Engineer: The target is the ribosomal protein S18 acetylase RimI-like enzyme from Shewanella.

Target sequence: MLIRRMTAADVDAVSAVCMRSFSKTVAASLPPAGVQTFATVAAATAFLQRLQQGSIILVATDAAHITGVIELSAANHVVMFFVDPDFQLQGIGKQLLKTVLQYATAKEVTVNASLYSVPVYRKAGFECHGEVAEKAGLIYQPMVMHR

Starting minibinder: GRRRRGNDEEDEEEARDVIELLRLAIRAHLRLIRKGRAGPYPPFFRQVIRHHREQIEDFADDEPELGREAEDLLEELERKFGRWERRRRRRRRQ

Co-folded model of the target and the binder:
Amino acid sequence: MLIRRMTAADVDAVSAVCMRSFSKTVAASLPPAGVQTFATVAAATAFLQRLQQGSIILVATDAAHITGVIELSAANHVVMFFVDPDFQLQGIGKQLLKTVLQYATAKEVTVNASLYSVPVYRKAGFECHGEVAEKAGLIYQPMVMHR
Amino acid sequence: GRRRRGNDEEDEEEARDVIELLRLAIRAHLRLIRKGRAGPYPPFFRQVIRHHREQIEDFADDEPELGREAEDLLEELERKFGRWERRRRRRRRQ
């Protein structure tokens, strides 16, 4: 397993990993507006735009395959964090999160976590911050890490 | 499958994760009702209930106290969601 920066050549594969993971885990539980909201954020063009705006986007690779992605914005917010469902339980998510946090520029890092991901973030040192919320069809728990 | 003794910390961690997720789901249900928009999210609550019932069965024998807590939370979520669905159906017909 190798963790490296995403390049423009990766964005279609990265978008596909995000959509596969989302489709297998949460998509059936959301209204169409939430599915559309996620698809917009996970689009290849959206990844490219955020890369140009200063996001740190890391990919995990296994040979030619992209097996996971994590994104930390210039505002120190975790934007995207997904592992290919066929490669889960191999510590890929833990390594991606640990690595991207080395790029943080502030003492506080935030995330709007899906409910399924709250335990992963908590084990990494994030704490729930406020109540579960809904926006644009997505349900999430705001969390913060104090570095 | 049958668990070995060396996995007790992993079973406890898994059980605590499930309990945390169920508590969050109950809070999400209450939050969405207050907003008056809970109607668009029934599949979310059904999927949370189905998924975690299977997980509880996996660890309850090795962690009976946590298994009982998780079962109680799951039943609470099922009752709240079921009562909300029945009330919504009656209001639409009136």

Analyst: Every structure and outcome here is predicted, and none is measured.

Engineer: After Leu24→Phe + Lys35→Asn + Pro40→Ile + Gln47→Phe, does the binder attach better than the starting template?

Analyst: No, it is predicted to attach less well, with no reliable placement. In the template's first helix, Leu24 rests against target Val118 and Lys35 forms a salt bridge with target Glu134. Neutral asparagine cannot supply that charge.

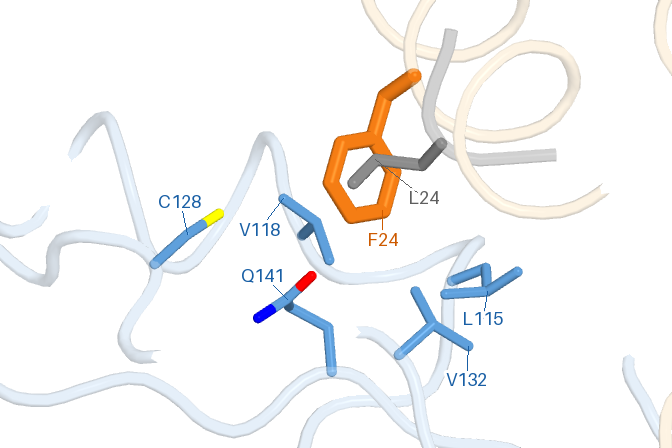
Leu24→Phe near Leu115, Val118 and Val132, with the old side chain gray, the new one orange and target residues blue. Each close-up shows one of several predicted models, with close polar atoms joined by dashes; the text follows the consensus of the predictions, so the two can differ.

Engineer: Does Asp17→Ala + Leu21→Phe + Pro43→Lys push affinity up or down?

Analyst: Down, in the prediction, and the binding mode is uncertain. Alanine gives up Asp17's salt bridge to target Lys123, while phenylalanine may crowd target Tyr116 and Pro119, where Leu21 sits.

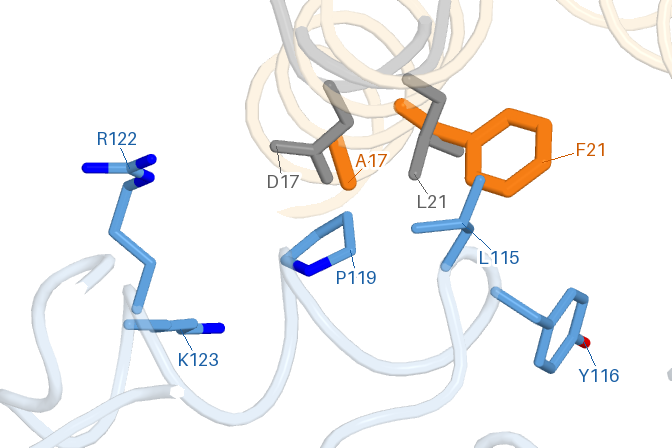
Leu21→Phe and Asp17→Ala near target Tyr116, Pro119 and Lys123.

Engineer: Is Glu13→Asn + Arg27→Tyr + Pro43→Lys expected to enhance or reduce affinity?

Analyst: To reduce it, with no dependable complex. Arg27 and Pro43 only graze the target, so the likelier cost is losing Glu13, the other acid paired with target Lys123.

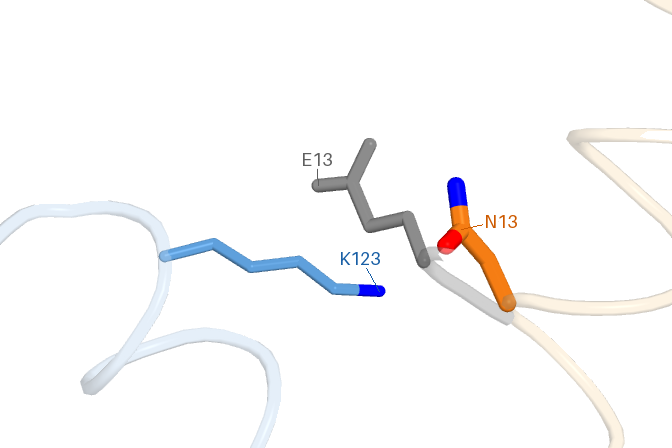
Glu13→Asn beside target Lys123.

Engineer: Does the binder bind better with Glu13→Leu + Leu24→Phe + Ala28→Leu + Tyr41→Ala?

Analyst: No, predicted binding is worse and the placement unresolved. Glu13's charge goes, as does the loop ring lying against target Pro31 and Ile139. The larger side chains at 24 and 28 may also crowd target Val118 and Val132.

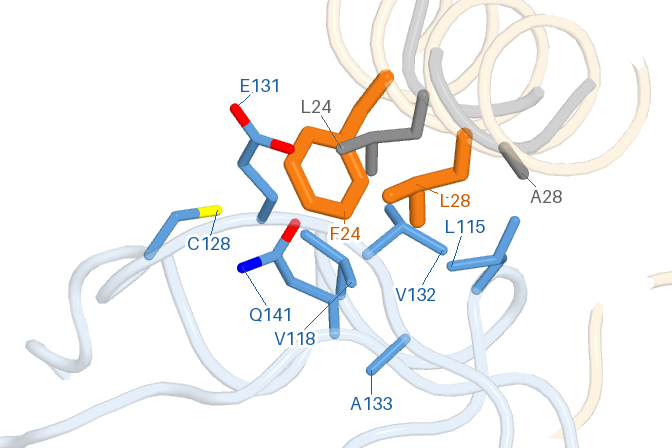
Leu24→Phe and Ala28→Leu, overlaid on the template's pose, near target Val118 and Val132.

Engineer: Asp17→Gln + Glu20→Gln + Phe44→Leu: keep or toss?

Analyst: Toss; modelled binding worsens, without a clear fit. Amides cannot replace the salt bridges from Asp17 to target Lys123 and from Glu20 to target Arg122. In the second helix, leucine offers less surface than Phe44 to target Ser29, Leu115 and Ile139.

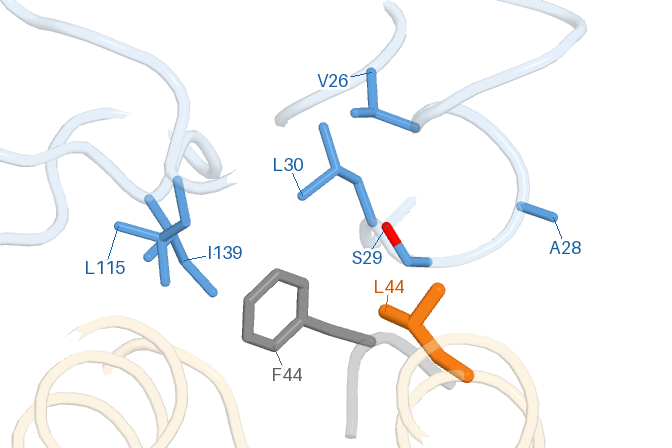
Phe44→Leu, overlaid on the template's pose, near target Ser29, Leu115 and Ile139.

Engineer: Briefly: Asp17→Ser + Glu20→Lys + Leu24→Ile + Tyr41→Phe and binding?

Analyst: Predicted to impair it, leaving the arrangement in doubt. The mutations at 24 and 41 are conservative, but both of those salt bridges go again, and Lys20 would face the like charge of target Arg122.

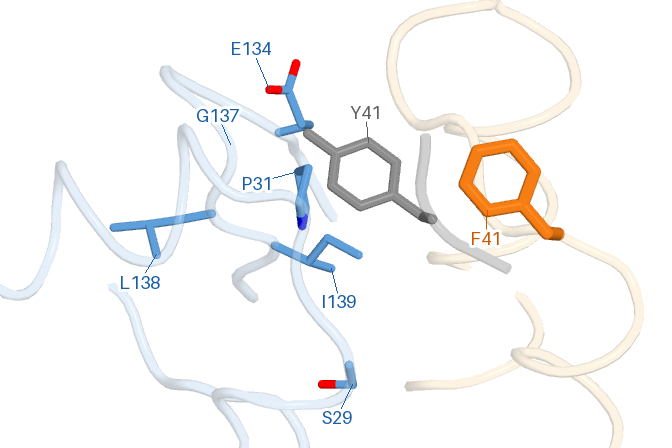
Tyr41→Phe, overlaid on the template's pose, near target Pro31, Glu134 and Ile139.

Engineer: Is attachment better after Asp17→Ile + Tyr41→His + Phe44→Ile + Gln47→Trp?

Analyst: No, it is computed to be weaker, with no convincing placement. Besides the lost acid at 17, two residues covering target Ile139 shrink, which may leave that hydrophobic side chain poorly buried.

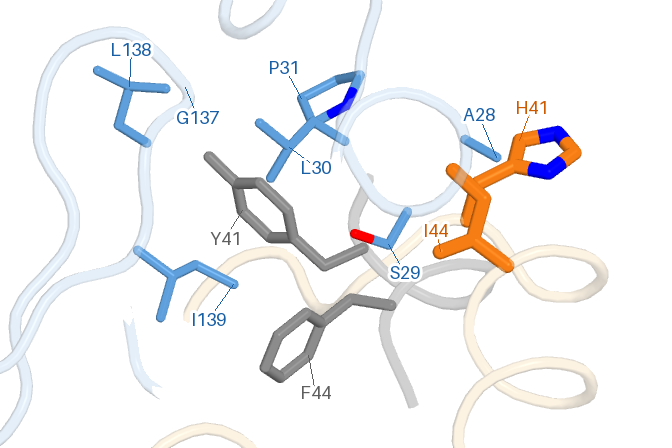
Phe44→Ile and Tyr41→His, overlaid on the template's pose, near target Pro31 and Ile139.

Engineer: Which way does Asp17→Asn + Ala25→Trp + Ala28→Met + Gln47→Tyr move affinity?

Analyst: Down, by prediction, and no firm complex emerges. Asparagine keeps aspartate's shape without its charge. Binder Ala25 skims target Leu115 and binder Ala28 meets target Val132, so there may be little room for bulky replacements.

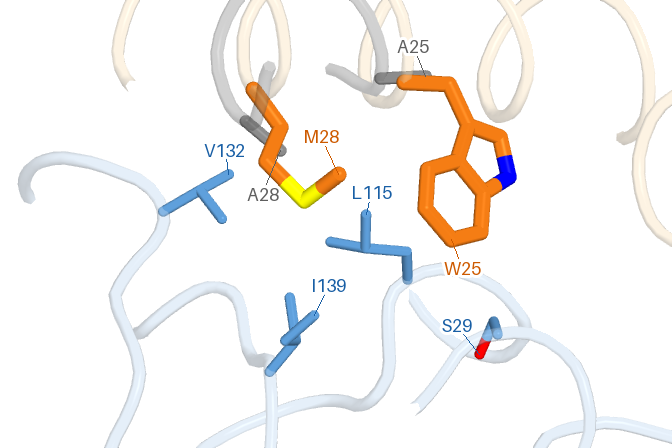
Ala28→Met and Ala25→Trp near target Leu115, Val132 and Ile139.

Engineer: Should Leu21→Arg + Leu24→Phe + Lys35→Gln enhance or reduce affinity?

Analyst: It is expected to reduce it, with the position unsettled. Arginine brings charge to a largely nonpolar spot by target Tyr116 and Pro119, and glutamine forfeits the salt bridge to target Glu134.

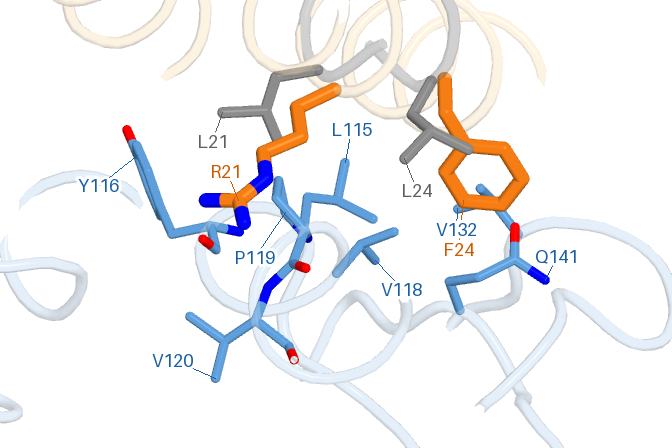
Leu24→Phe and Leu21→Arg, overlaid on the template's pose, near target Tyr116, Val118 and Pro119.

Engineer: Is binding better with Pro43→Lys + Phe44→Tyr + Gln47→His + Val48→Ile?

Analyst: Yes, predicted binding is far better, and this becomes the template. Lys43 now leans on target Ser29. Tyr44 contacts target Leu30 and Ile139 and makes a backbone-to-backbone hydrogen bond with Ser29. Where Gln47 only brushed the surface, His47 hydrogen-bonds to target Tyr116 and the backbone of Thr25. Ile48, like valine, hardly reaches Tyr116.

Elsewhere, binder Arg31 gains a hydrogen bond to target Val132's backbone, and binder His52 meets Tyr116. The second helix seems better seated, though no single mutation can be credited; Lys43 also appears in two weaker designs.

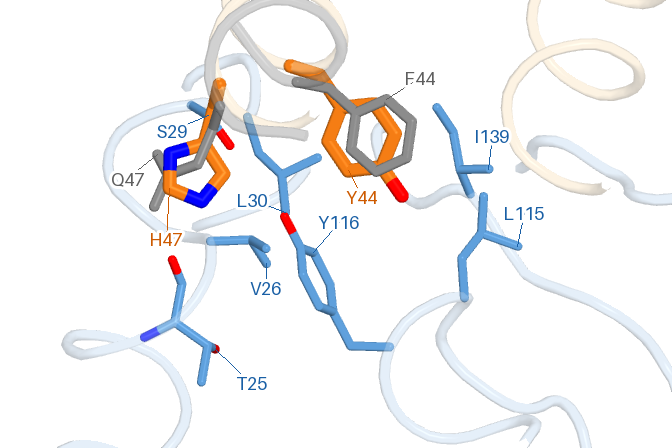
Phe44→Tyr and Gln47→His near target Thr25, Ser29, Leu30, Tyr116 and Ile139.

Engineer: Keep or toss Leu21→Trp + Arg31→Tyr + Pro40→Trp + His47→Leu?

Analyst: Toss; predicted binding is much worse, with no trustworthy fit. Leucine cannot make His47's hydrogen bonds, and tyrosine cannot make Arg31's salt bridge to target Glu131. Two tryptophans also add considerable bulk at existing contacts.

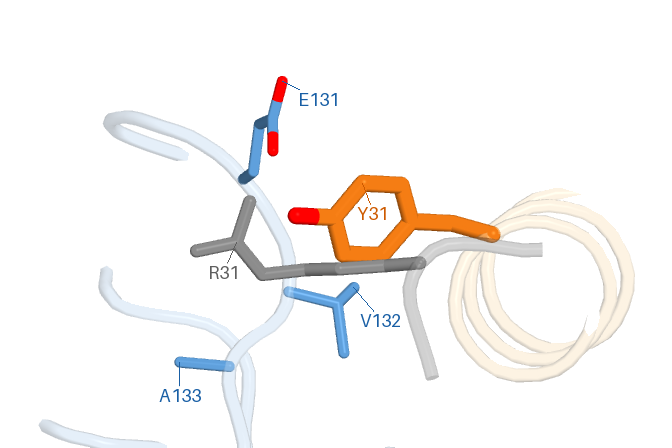
Arg31→Tyr, overlaid on the template's pose, near target Glu131 and Val132.

Engineer: Briefly, what does Glu13→Asp + Glu20→Asp + Tyr44→Phe do to binding?

Analyst: It greatly impairs modelled binding, and the binder shifts. The shorter Asp13 loses the salt bridge to target Lys123. Asp20 keeps its bridge to target Arg122 but loses the packing. Phe44 trades target Leu30 for Leu115 and drops the backbone bond to Ser29. Reach may matter as well as charge, though these effects cannot be separated.

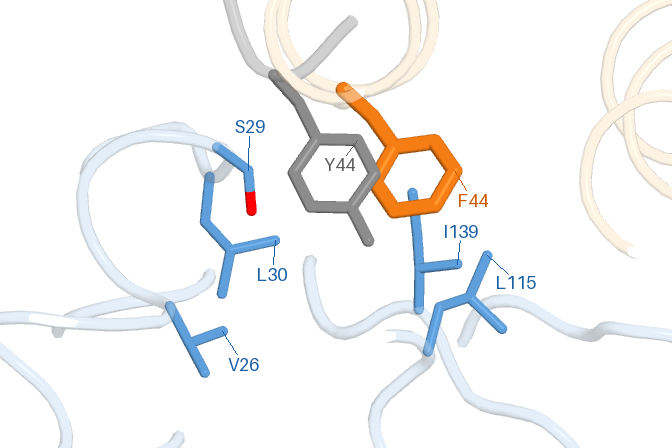
Tyr44→Phe near target Ser29, Leu30, Leu115 and Ile139.

Engineer: Does the binder attach better after Asp17→Tyr + Glu20→Gly + Tyr41→Asn + Tyr44→Leu?

Analyst: No, far less well in the prediction, and its location is unclear. Two acids go, along with both rings on target Ile139. In this template Tyr41 also hydrogen-bonds to target Glu134, which asparagine is probably too short to reach.

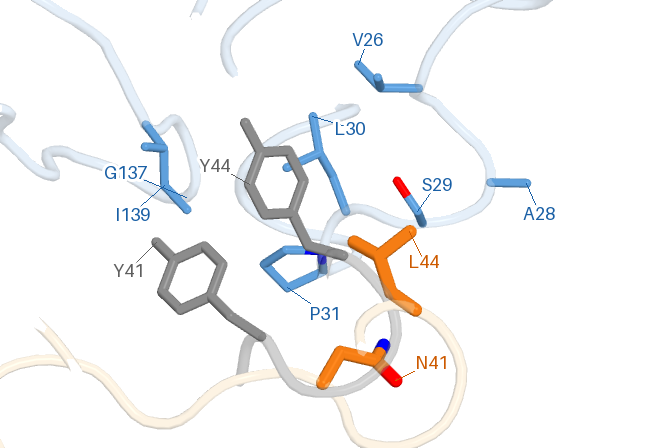
Tyr44→Leu and Tyr41→Asn, overlaid on the template's pose, near target Leu30, Pro31 and Ile139.

Engineer: Does affinity go up or down with Ala28→Lys + Arg37→Leu + Pro40→Arg + Lys43→Ala?

Analyst: Predicted affinity falls sharply, with no credible arrangement. A long, charged lysine may fit poorly against target Val132. The binder's loop also gives up Arg37's salt bridge to target Glu134 and the rigid proline resting on target Pro31.

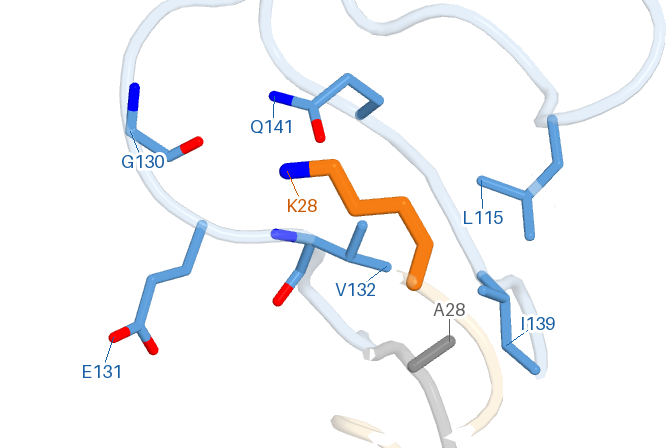
Ala28→Lys, overlaid on the template's pose, near target Leu115, Val132 and Ile139.

Engineer: Is Asp17→Glu + Lys43→Asn + His47→Tyr + Ile48→Tyr expected to be enhancing or reducing?

Analyst: Strongly reducing, and the predicted complex is unreliable. Position 17 stays acidic, but two tyrosines may overfill the space by target Thr25, Ser29 and Tyr116, where the smaller His47 makes its hydrogen bonds.

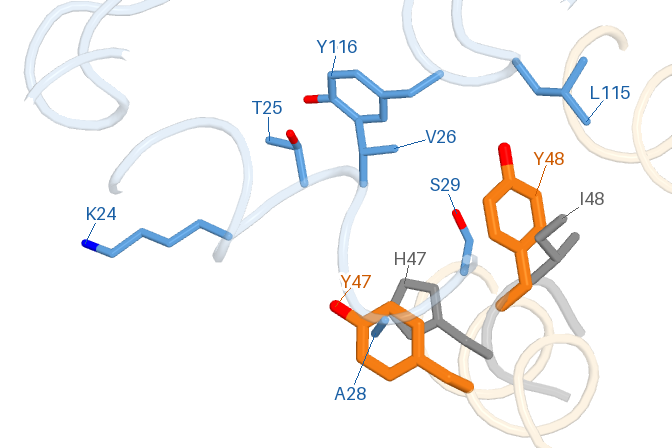
His47→Tyr and Ile48→Tyr near target Thr25, Val26, Ser29 and Tyr116.

Engineer: Does it bind better with Asp8→Ala + His29→Leu + His52→Gln?

Analyst: Yes, predicted binding improves, making this the template. Binder positions 8 and 29 make no lasting target contact before or after, and Gln52 loses histidine's contact with target Tyr116. Tyr44 gains target Val26 and Ala27, and His47 gains Val26, while the first helix loses some packing on target Leu115 and Val118. The mutated residues' own contacts don't explain the gain, which may be indirect.

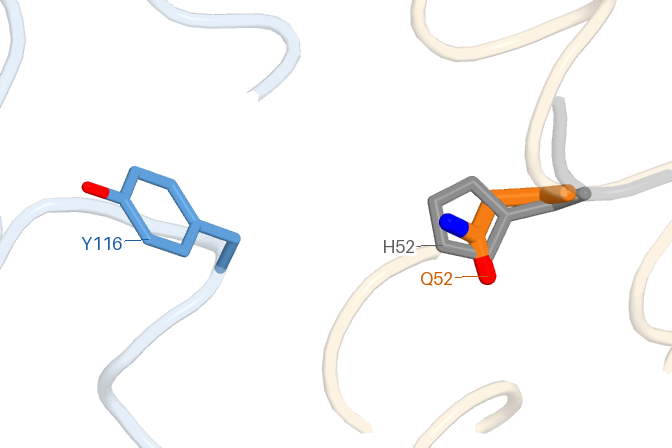
His52→Gln beside target Tyr116.

Engineer: Glu13→Gln + Arg27→Trp + Arg31→Lys + Arg37→Pro: keep or toss?

Analyst: Toss; computed binding worsens greatly. Trp27 gains packing on target Glu131 and Val132, and Lys31 keeps the Glu131 salt bridge but loses the bond to Val132's backbone. Gln13 and Pro37 lose their bridges to target Lys123 and Glu134, although binder Lys35 picks up the latter. The new contacts apparently cannot compensate.

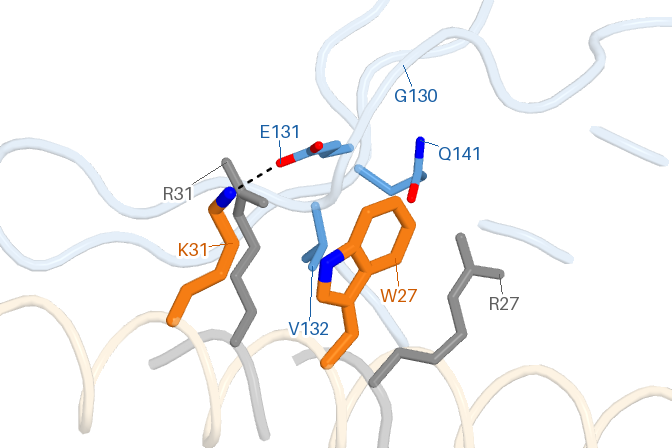
Arg31→Lys and Arg27→Trp near target Glu131 and Val132.

Engineer: Briefly: Glu20→Gln + Lys43→Arg + Phe45→Val and binding?

Analyst: Predicted to impair it heavily. Gln20 still touches target Arg122, but without a salt bridge, and the small Val45 loses phenylalanine's contact with target Ile139. Arg43 lies closer against target Ser29, seemingly too little to offset those losses.

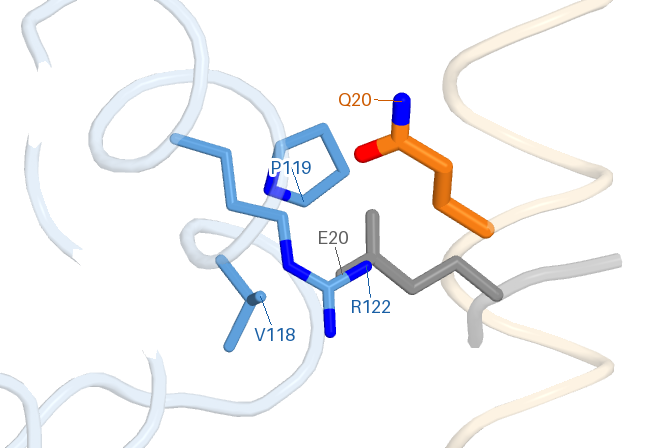
Glu20→Gln near target Val118, Pro119 and Arg122.

Engineer: Which design is best overall?

Analyst: The one carrying Pro43→Lys + Phe44→Tyr + Gln47→His + Val48→Ile and Asp8→Ala + His29→Leu + His52→Gln. It is predicted to bind far better than the start, with a confidently modelled interface.

Final sequence: GRRRRGNAEEDEEEARDVIELLRLAIRALLRLIRKGRAGPYPKYFRHIIRHQREQIEDFADDEPELGREAEDLLEELERKFGRWERRRRRRRRQ

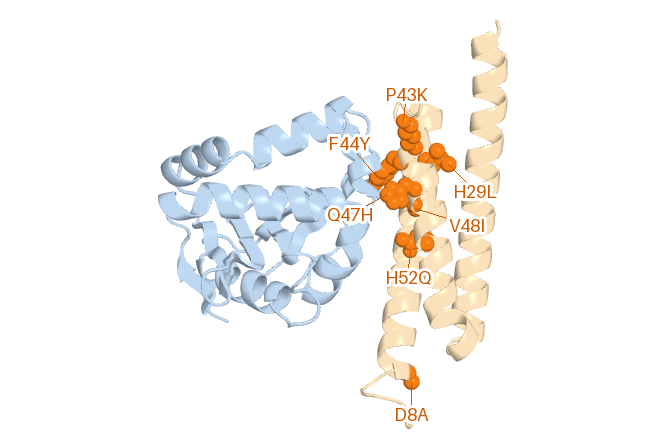
The final complex, with the target pale blue, the binder pale orange and side chains that differ from the start as orange spheres.

Engineer: What does this target want from a binder?

Analyst: The predictions favor acids on the first helix: Glu13 and Asp17 for target Lys123, and Glu20 for target Arg122. Farther along, they favor Arg31 and Arg37 for target Glu131 and Glu134. Modest nonpolar side chains, Leu21, Leu24, Ala28 and Leu32, meet target Tyr116, Val118, Val132 and Ile139, respectively.

In the loop and second helix, they favor Pro40 against target Pro31 and the aromatic Tyr41, Tyr44 and Phe45 around target Ile139. His47 hydrogen-bonds to target Ser29 and joins Tyr44, Ile48 and His51 against target Val26.

They disfavor neutralizing the charged residues, shortening the glutamates, shrinking the rings, or adding bulk at 21, 24 and 28. Because every design combines mutations, each of these preferences remains an inference.